A nanobody against acyl carrier protein

The nanobody covers one helix of an acyl carrier protein from the Terrabacteria group, along with parts of the neighbouring loops. A hydrophobic strip of leucine, valine and methionine runs along this helix, bordered by aspartates and glutamates. All structures here are computed, and the effect of each replacement is inferred from a predicted interface rather than measured.

Target sequence: MADAVFEKVRKIIVEQLGVEDDEVTLESSFIDDLGADSLDIVELIMALEEEFDIEIPDSEAEKISTVGDAVEYIKNNS

Starting nanobody: AVQLQASGGGFVQPGGSLRLSCAASGFTVIDAGMGWFRQAPGKEREFVSYISAGSGRTYYEDSVKGRFTISRDNSKNTVYLQMNSLRAEDTATYYCAARVKSPGSPRGYLYWGQGTQVTVSS

Folding the sequences together gives this model.
Amino acid sequence: MADAVFEKVRKIIVEQLGVEDDEVTLESSFIDDLGADSLDIVELIMALEEEFDIEIPDSEAEKISTVGDAVEYIKNNS
Amino acid sequence: AVQLQASGGGFVQPGGSLRLSCAASGFTVIDAGMGWFRQAPGKEREFVSYISAGSGRTYYEDSVKGRFTISRDNSKNTVYLQMNSLRAEDTATYYCAARVKSPGSPRGYLYWGQGTQVTVSS
């Protein structure tokens, strides 16, 4: 089943982190699985805010560990 | 060689202000995403503020939003953190960081400056 939010999020992750499409699943951890560093996380959050026209405060961003966490936040706040 | 020189720390009373500077060499600050992090004794290093390459979009940790302002001066190749309304919990060593791209690393490497101490105390 194609999930439009997930597909947009995956595209951003692939572009920002230089990973392969198939490395990005809902269970993928940004830090542990996808190799994101501290600045990558901030840049990803800002890219998601722009793409989905939402605000992600740092206190909420700190709770986002996996791709699935990000997708859920976007769905609940868009 | 890429270097980041952080300065501007000091002792200040609660409610006071300080401006931190991160002077860059080996790259142009407009071309790099840059940020400030801080670490208090016994705690992990935590994010404070970020300014993006190019457009200069900014992002702040919740507790500093409205009090701290990140900016850059391209003519001096320097990034600043203006810290107003300082509180005791802002006491920490502050580090600047930059993601700098090169031909051998198109994704870029993360570089850190040495810290500058900020102490907020009565």

Numbering is sequential along each chain and follows no antibody scheme. In the starting model, binder Phe37, Phe47, Tyr50, Tyr59 and Leu110 lie over the strip of target Leu39, Val42 and Met46. At one end, Arg99 and Arg107 of CDR3 meet the target's acidic pair Asp37 and Asp40. At the other, Arg57 of CDR2 pairs with target Glu50, while framework Glu61 and Asp62 rest near target Asp58. Each design is built on and compared with the baseline, meaning the best sequence so far.

1. Ser105Asp adds a negative charge in CDR3, where the serine has no lasting contact with the target. The replacement is predicted to be strongly deleterious, and the starting sequence remains the baseline. The nanobody can no longer be placed reliably. Repulsion from the acidic target or a change in loop shape is possible, but no contact explains the result.

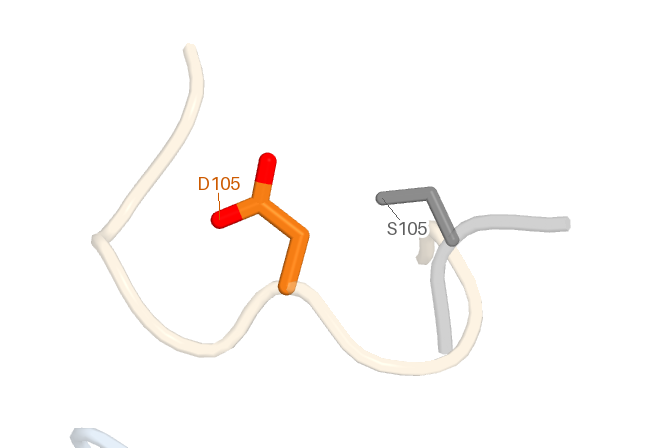
Ser105Asp is laid onto the baseline pose, with the old side chain gray and the new one orange; target residues, blue in these close-ups, are too distant to appear. In every panel, a dashed line is a polar contact in that particular model; the description keeps to bonds found in a majority of the models.

2. Gly33Ser, Ser105Asp and Tyr109Glu are made together. Gly33 in CDR1 only grazes target Leu39 and Glu43, and neither CDR3 residue holds a steady contact. The design underperforms in silico and is dropped. Ser33 gains a hydrogen bond to target Glu43, but binder Tyr59 loses its packing on target Ile45 and its bonds to the backbone of Ile56 and Asp58, which may outweigh the gain. A bound pose survives despite two added carboxylates, so net charge alone is unlikely to explain design 1.

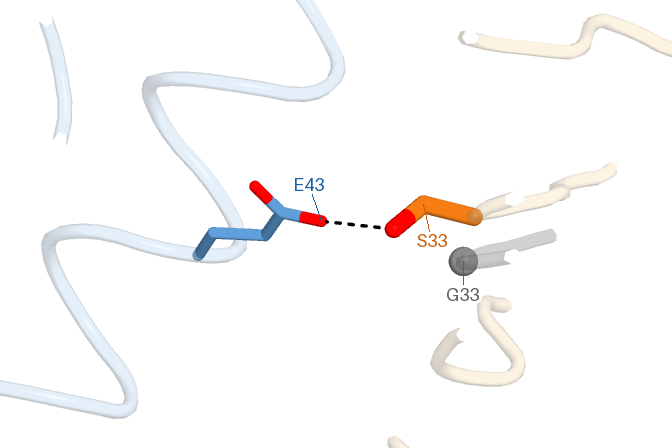
Gly33Ser is shown with target Glu43.

3. Arg99Lys changes the CDR3 residue that forms salt bridges with target Asp37 and Asp40. It is expected to enhance affinity, and Lys99 enters the baseline. The lysine keeps both bridges and also packs against Asp37. Its slimmer side chain probably fits this acidic site better than a broad guanidinium group does. Farther off, binder Glu61 no longer sits close to the like charge of target Glu62, which may also help.

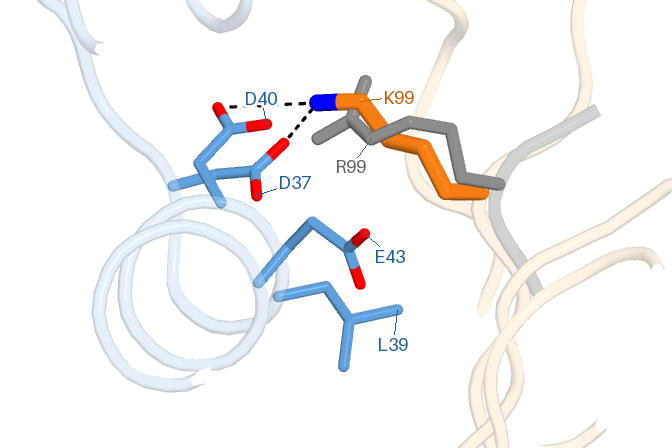
Arg99Lys is shown among target Asp37, Leu39, Asp40 and Glu43.

4. This design combines Tyr50Thr, Arg57Lys and Arg107Pro. Tyr50 covers the hydrophobic strip and hydrogen bonds to target Glu43. Arg57 lies against target Met46 and pairs with Glu50, while Arg107 pairs with target Asp40 and bonds to the backbone of Leu17 and Gly35. The combination is predicted to weaken binding greatly and is discarded. No dependable pose emerges. Threonine lacks tyrosine's reach and proline has neither a charge nor a hydrogen bond donor, though the individual costs cannot be separated.

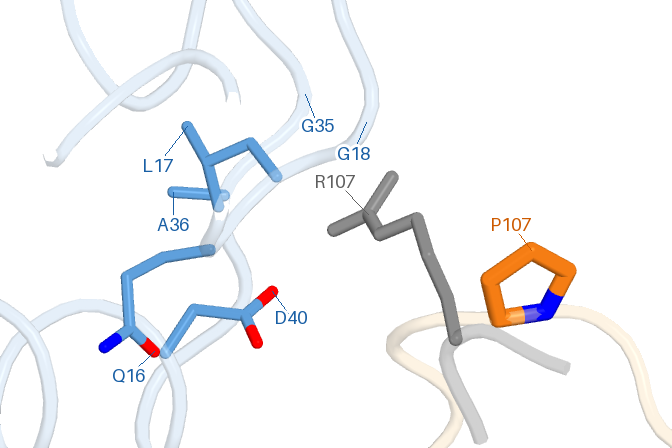
Arg107Pro is overlaid on the baseline pose near target Leu17, Gly35 and Asp40.

5. Gly33Met puts a long, flexible side chain where glycine only brushes target Leu39. Affinity is expected to fall, so glycine stays. Met33 does pack on target Leu39 and Glu43, but at the far end binder Tyr59 and Glu61 lose their contacts with target Asp58. The added bulk may shift the nanobody enough to trade one set of contacts for another.

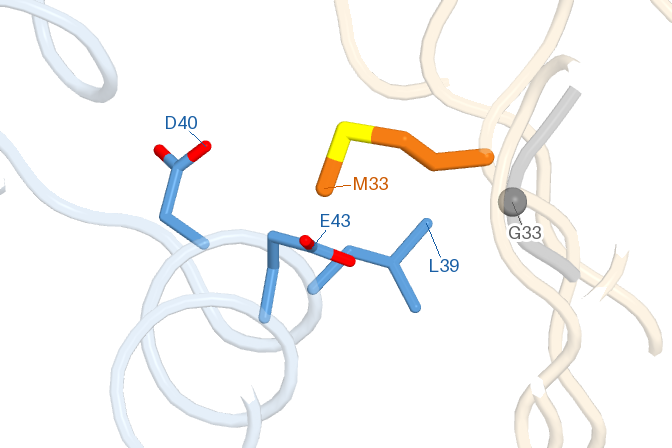
Gly33Met is shown beside target Leu39, Asp40 and Glu43.

6. Tyr50Arg, Ser52Tyr and Lys99Arg alter the ring over the hydrophobic strip, a serine at the edge of target Glu43, and the lysine bridging target Asp37 and Asp40. The design underperforms badly in silico and is set aside. The complex is too uncertain for its contacts to be read. A charge over the strip and a bulky neighbour could both disturb the fit of CDR2, but neither is tested alone.

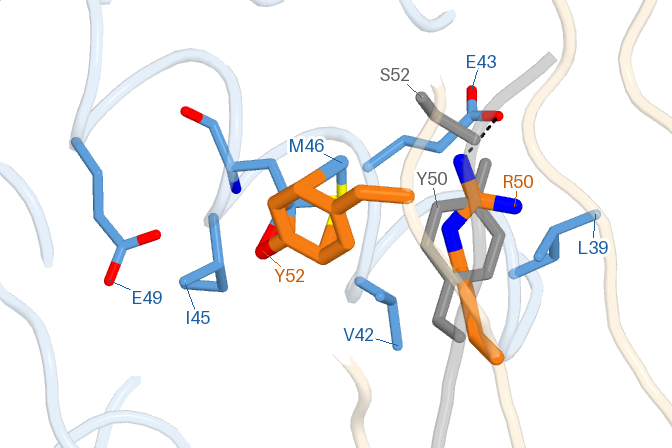
Tyr50Arg and Ser52Tyr are shown with target residues including Leu39, Val42, Glu43 and Met46.

7. Tyr50Met, Arg57Met and Arg107Tyr replace residues whose polar groups meet target Glu43, Glu50 and Asp40, respectively. A large loss of affinity is predicted, and the baseline stands. There is again no trustworthy pose. The new side chains offer hydrophobic surface, but none can form a salt bridge, which suggests that such surface is not enough on a helix edged with acids.

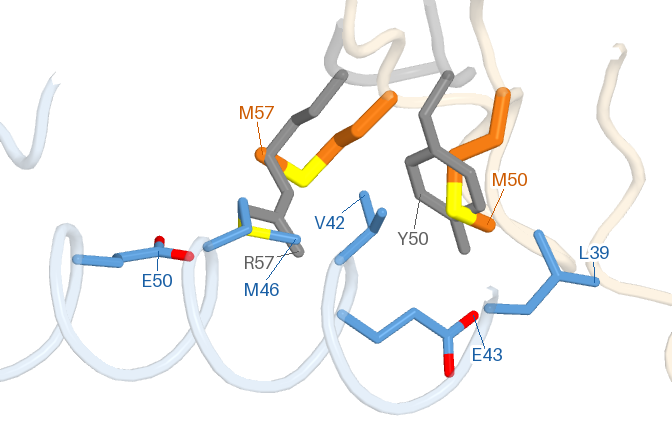
Tyr50Met and Arg57Met are shown with target Leu39, Val42, Glu43, Met46 and Glu50.

8. Lys99Arg, Ser102Asp and Arg107Lys all fall in CDR3. Both basic residues pair with target Asp40, with Lys99 also reaching Asp37 and Arg107 reaching Leu17 and Gly35 on the target. Ser102 has no regular partner. The set is predicted to be deleterious and is not kept. The salt bridges survive, but Arg99 lacks the packing on Asp37, Lys107 lacks the contacts with Leu17 and Gly35, and Asp102 finds no partner. Shape and hydrogen bonding therefore seem to matter along with charge.

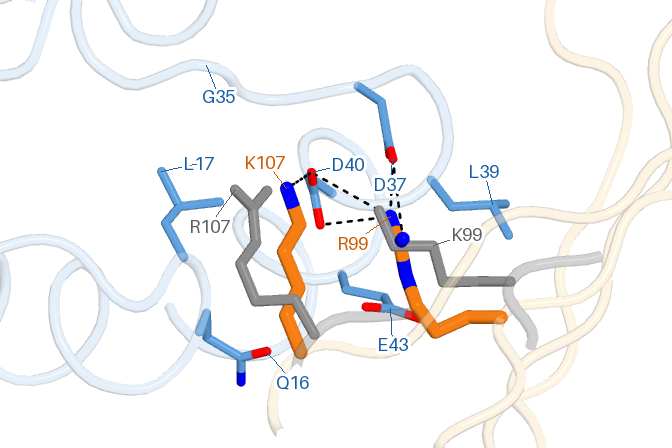
Arg107Lys and Lys99Arg are shown near target Leu17, Gly35, Asp37 and Asp40.

9. Ala98Tyr enlarges a residue at the base of CDR3 that scarcely reaches target Leu39. It is expected to reduce affinity sharply, and alanine is retained. Tyrosine makes the same marginal contact, so the interface offers no explanation. The ring may crowd the nanobody's own structure.

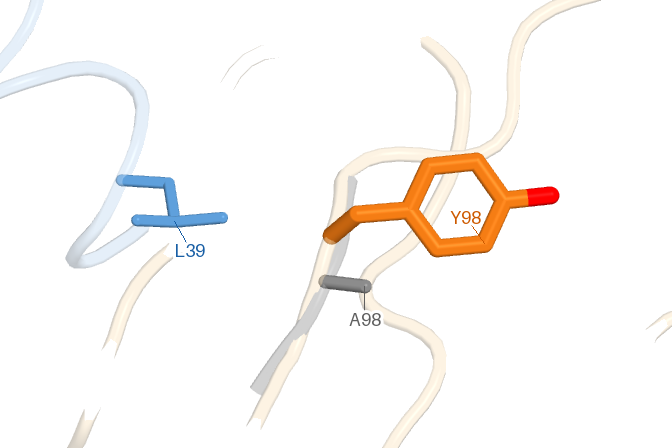
Ala98Tyr is shown with target Leu39.

10. Ser105Asp is tried alone on the Lys99 baseline, where the serine still has no steady partner on the target. Predicted binding weakens greatly, and the baseline is unchanged. As in design 1, no reliable placement is found. Lys99 does not make the aspartate tolerable, and the cause remains unclear.

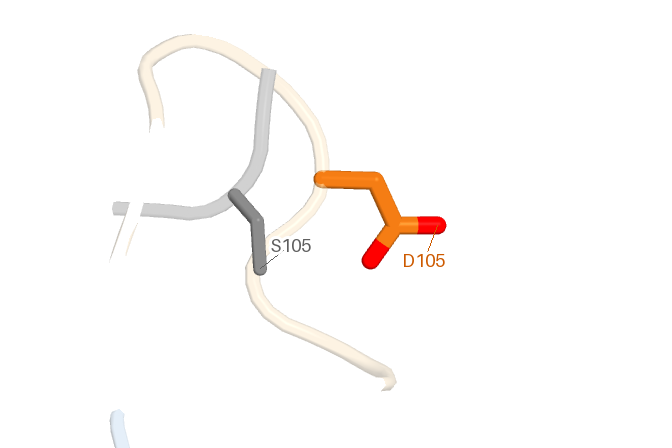
Ser105Asp is laid onto the baseline pose, with no target residue near enough to draw.

11. Tyr50Arg, Arg57Lys and Lys99Leu change the ring on the hydrophobic strip, the partner of target Glu50, and the partner of target Asp37 and Asp40. The result is predicted to be severely deleterious, and none is carried forward. The model settles on no convincing complex. Plausibly the chemistry is mismatched twice, with a charge facing the strip and a hydrocarbon facing two carboxylates.

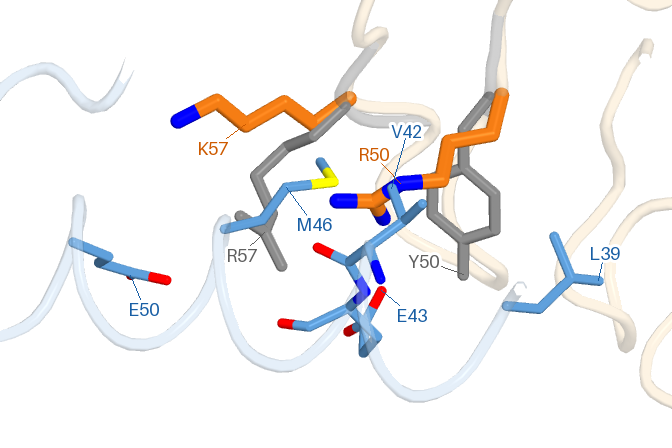
Tyr50Arg and Arg57Lys are overlaid on the baseline pose with target Leu39, Val42, Glu43, Met46 and Glu50.

12. Arg57Tyr is a single replacement of the residue that rests on target Met46 and pairs with Glu50. It underperforms by a wide margin in silico, so arginine stays. Tyr57 holds no steady contact, and nearby binder Tyr59 loses target Ile45 and its backbone bonds to Ile56 and Asp58. Arginine probably suits this spot because its aliphatic stem can lie on methionine while its tip reaches glutamate.

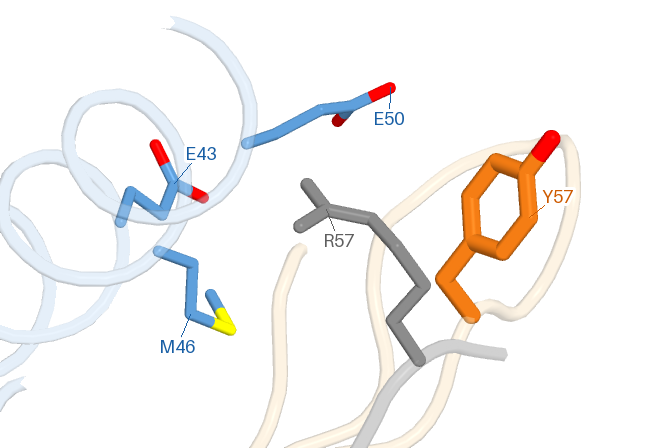
Arg57Tyr is shown with target Glu43, Met46 and Glu50.

13. Thr58Leu, Tyr59Lys and Tyr109Glu come together. Thr58 just brushes target Met46, and Tyr109 has no persistent contact. Tyr59 packs on target Val42, Ile45, Met46 and Asp58 and bonds to the backbone of Ile56 and Asp58. The design is predicted to strengthen binding, and all three replacements join the baseline. Lys59 still packs on Met46 and forms a new salt bridge with target Glu49, while Leu58 and Glu109 add no contacts. Binder Glu61 stops packing on target Asp58, and binder Asp62 trades its bonds to target Ser59 for another to Asp58. The new bridge is the likeliest source of the gain, although no design isolates it.

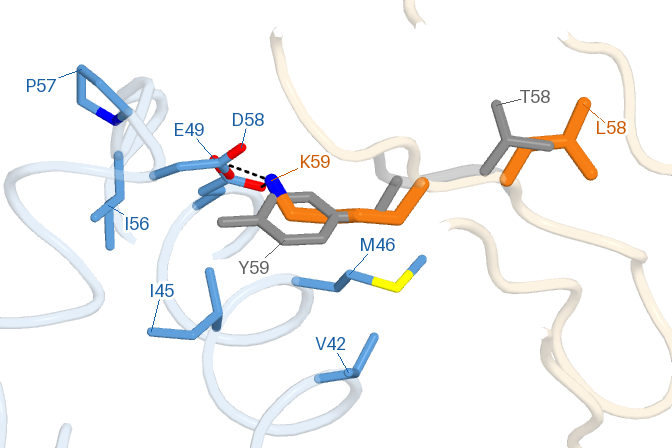
Tyr59Lys and Thr58Leu are shown with target residues including Val42, Met46, Glu49 and Asp58.

14. Gly33Met is made on this baseline, where the glycine again only skims target Leu39. It outperforms the baseline in silico and is adopted. Met33 packs on target Leu39 and Glu43 as it does in design 5, and binder Lys99 gains packing on target Asp40. The contacts of binder Tyr59 and Glu61 that are lost in design 5 are already absent here, so the methionine may now add its packing without that cost.

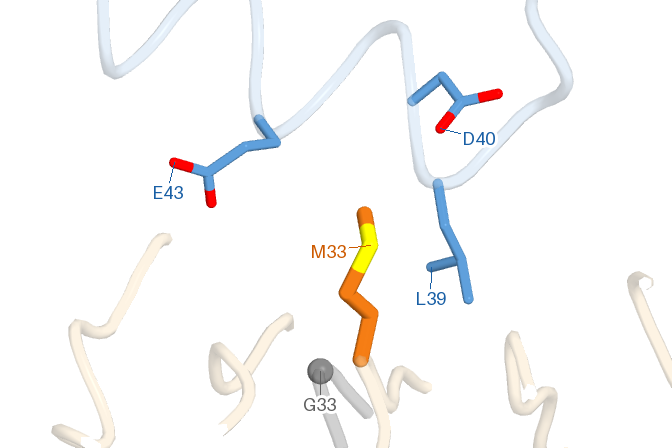
Gly33Met is shown with target Leu39, Asp40 and Glu43.

15. Lys99Arg restores the starting residue where lysine now packs against and pairs with both target Asp37 and Asp40. It is expected to reduce affinity substantially, and lysine is kept. Arginine preserves the salt bridges but loses the packing. This mirrors design 3 and supports the idea that close fit distinguishes the two basic residues here.

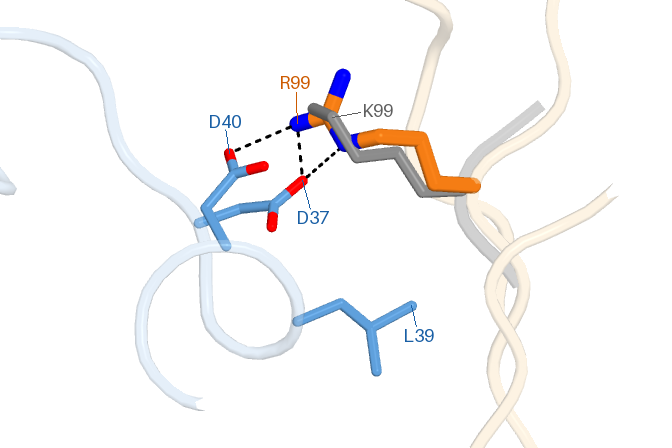
Lys99Arg is shown with target Asp37, Leu39 and Asp40.

16. Met34Tyr changes a CDR1 residue with only a glancing contact to target Leu39. The replacement is predicted to be highly deleterious and is dropped. The contact stays marginal and does not account for the loss. This position usually points into a nanobody's core, where a rigid ring could distort the support for the loops.

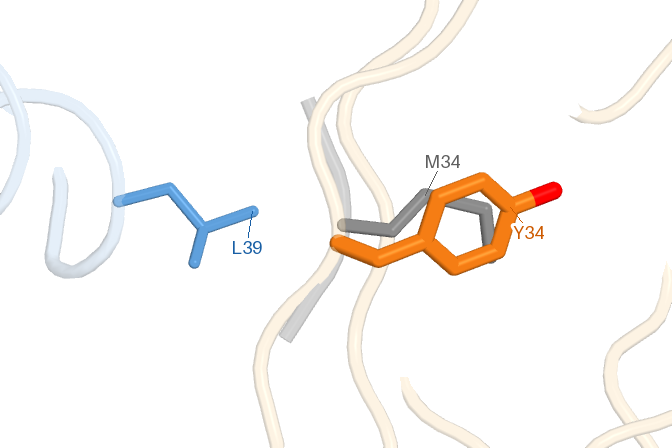
Met34Tyr is shown with target Leu39.

17. Arg57Tyr is tested on the current baseline, where arginine bridges to both target Glu43 and Glu50 and lies against Met46. Binding is predicted to weaken greatly, so Arg57 remains. Tyrosine loses both bridges and hardly reaches Met46. Agreement with design 12 suggests a need for a long, positive side chain in either background.

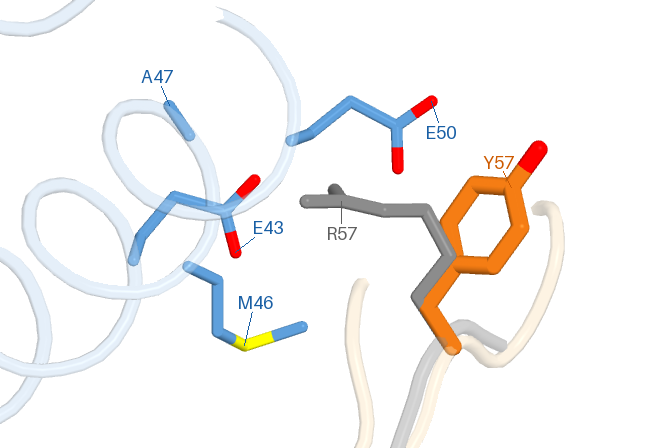
Arg57Tyr is shown with target Glu43, Met46, Ala47 and Glu50.

18. Tyr50Ile puts a branched aliphatic group in place of the ring that spans target Leu39, Val42, Glu43 and Met46 and hydrogen bonds to Glu43. It underperforms heavily in silico, and tyrosine stays. Isoleucine reaches only Val42 and Met46. Binder Arg57 also loses target Glu43 and Met46, and binder Lys99 loses its packing on target Asp40. Tyrosine thus appears both to cover the centre of the site and to help seat the residues around it.

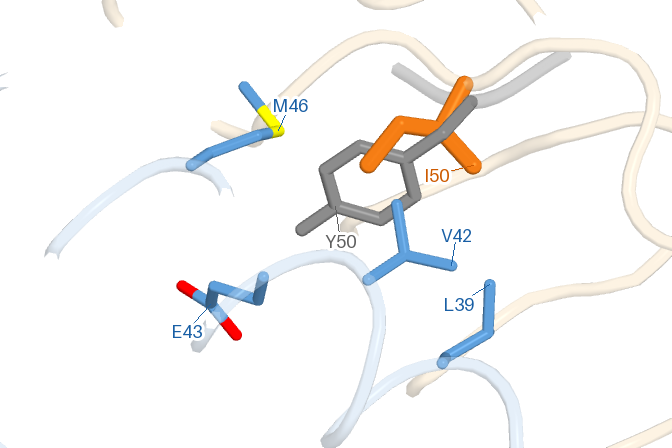
Tyr50Ile is shown with target Leu39, Val42, Glu43 and Met46.

The best overall is design 14, which carries Gly33Met, Thr58Leu, Tyr59Lys, Arg99Lys and Tyr109Glu. It far outperforms the starting nanobody in silico, and its interface is modelled with confidence.

Final sequence: AVQLQASGGGFVQPGGSLRLSCAASGFTVIDAMMGWFRQAPGKEREFVSYISAGSGRLKYEDSVKGRFTISRDNSKNTVYLQMNSLRAEDTATYYCAAKVKSPGSPRGELYWGQGTQVTVSS

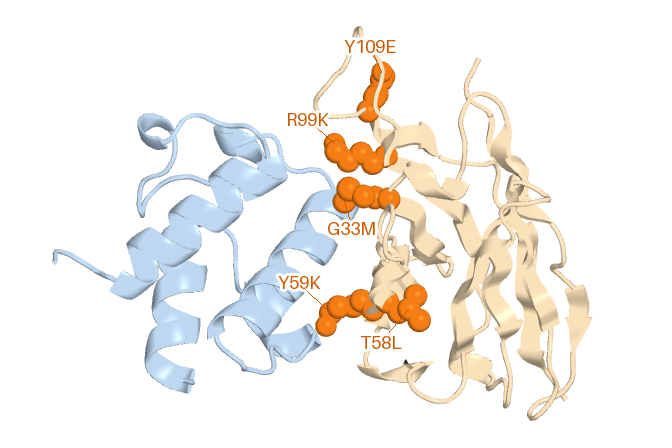
The whole final complex is shown with the target pale blue, the binder pale orange and the side chains that differ from the start as orange spheres.

The predictions favor a binder that covers the target's hydrophobic strip and meets the surrounding acids with well-fitted positive side chains. At the centre they favor tyrosine at binder position 50, with its ring on the strip and its hydroxyl available to target Glu43. Binder Phe37, Phe47 and Leu110 complete the cover, though none is varied. Met33 extends it over target Leu39, but is predicted to be beneficial only once the replacements of design 13 are present.

Around this centre, the models prefer lysine to arginine at binder position 99, facing target Asp37 and Asp40, and arginine at position 57, facing target Glu43, Met46 and Glu50. They also point to Lys59 opposite target Glu49 and Arg107 at the backbone of target Leu17, although that evidence comes only from combined replacements. They argue against removing the ring at binder position 50, giving up the charge at 57, placing tyrosine at 34 or 98, and introducing aspartate at 105, even though those last three positions make little or no contact with the target.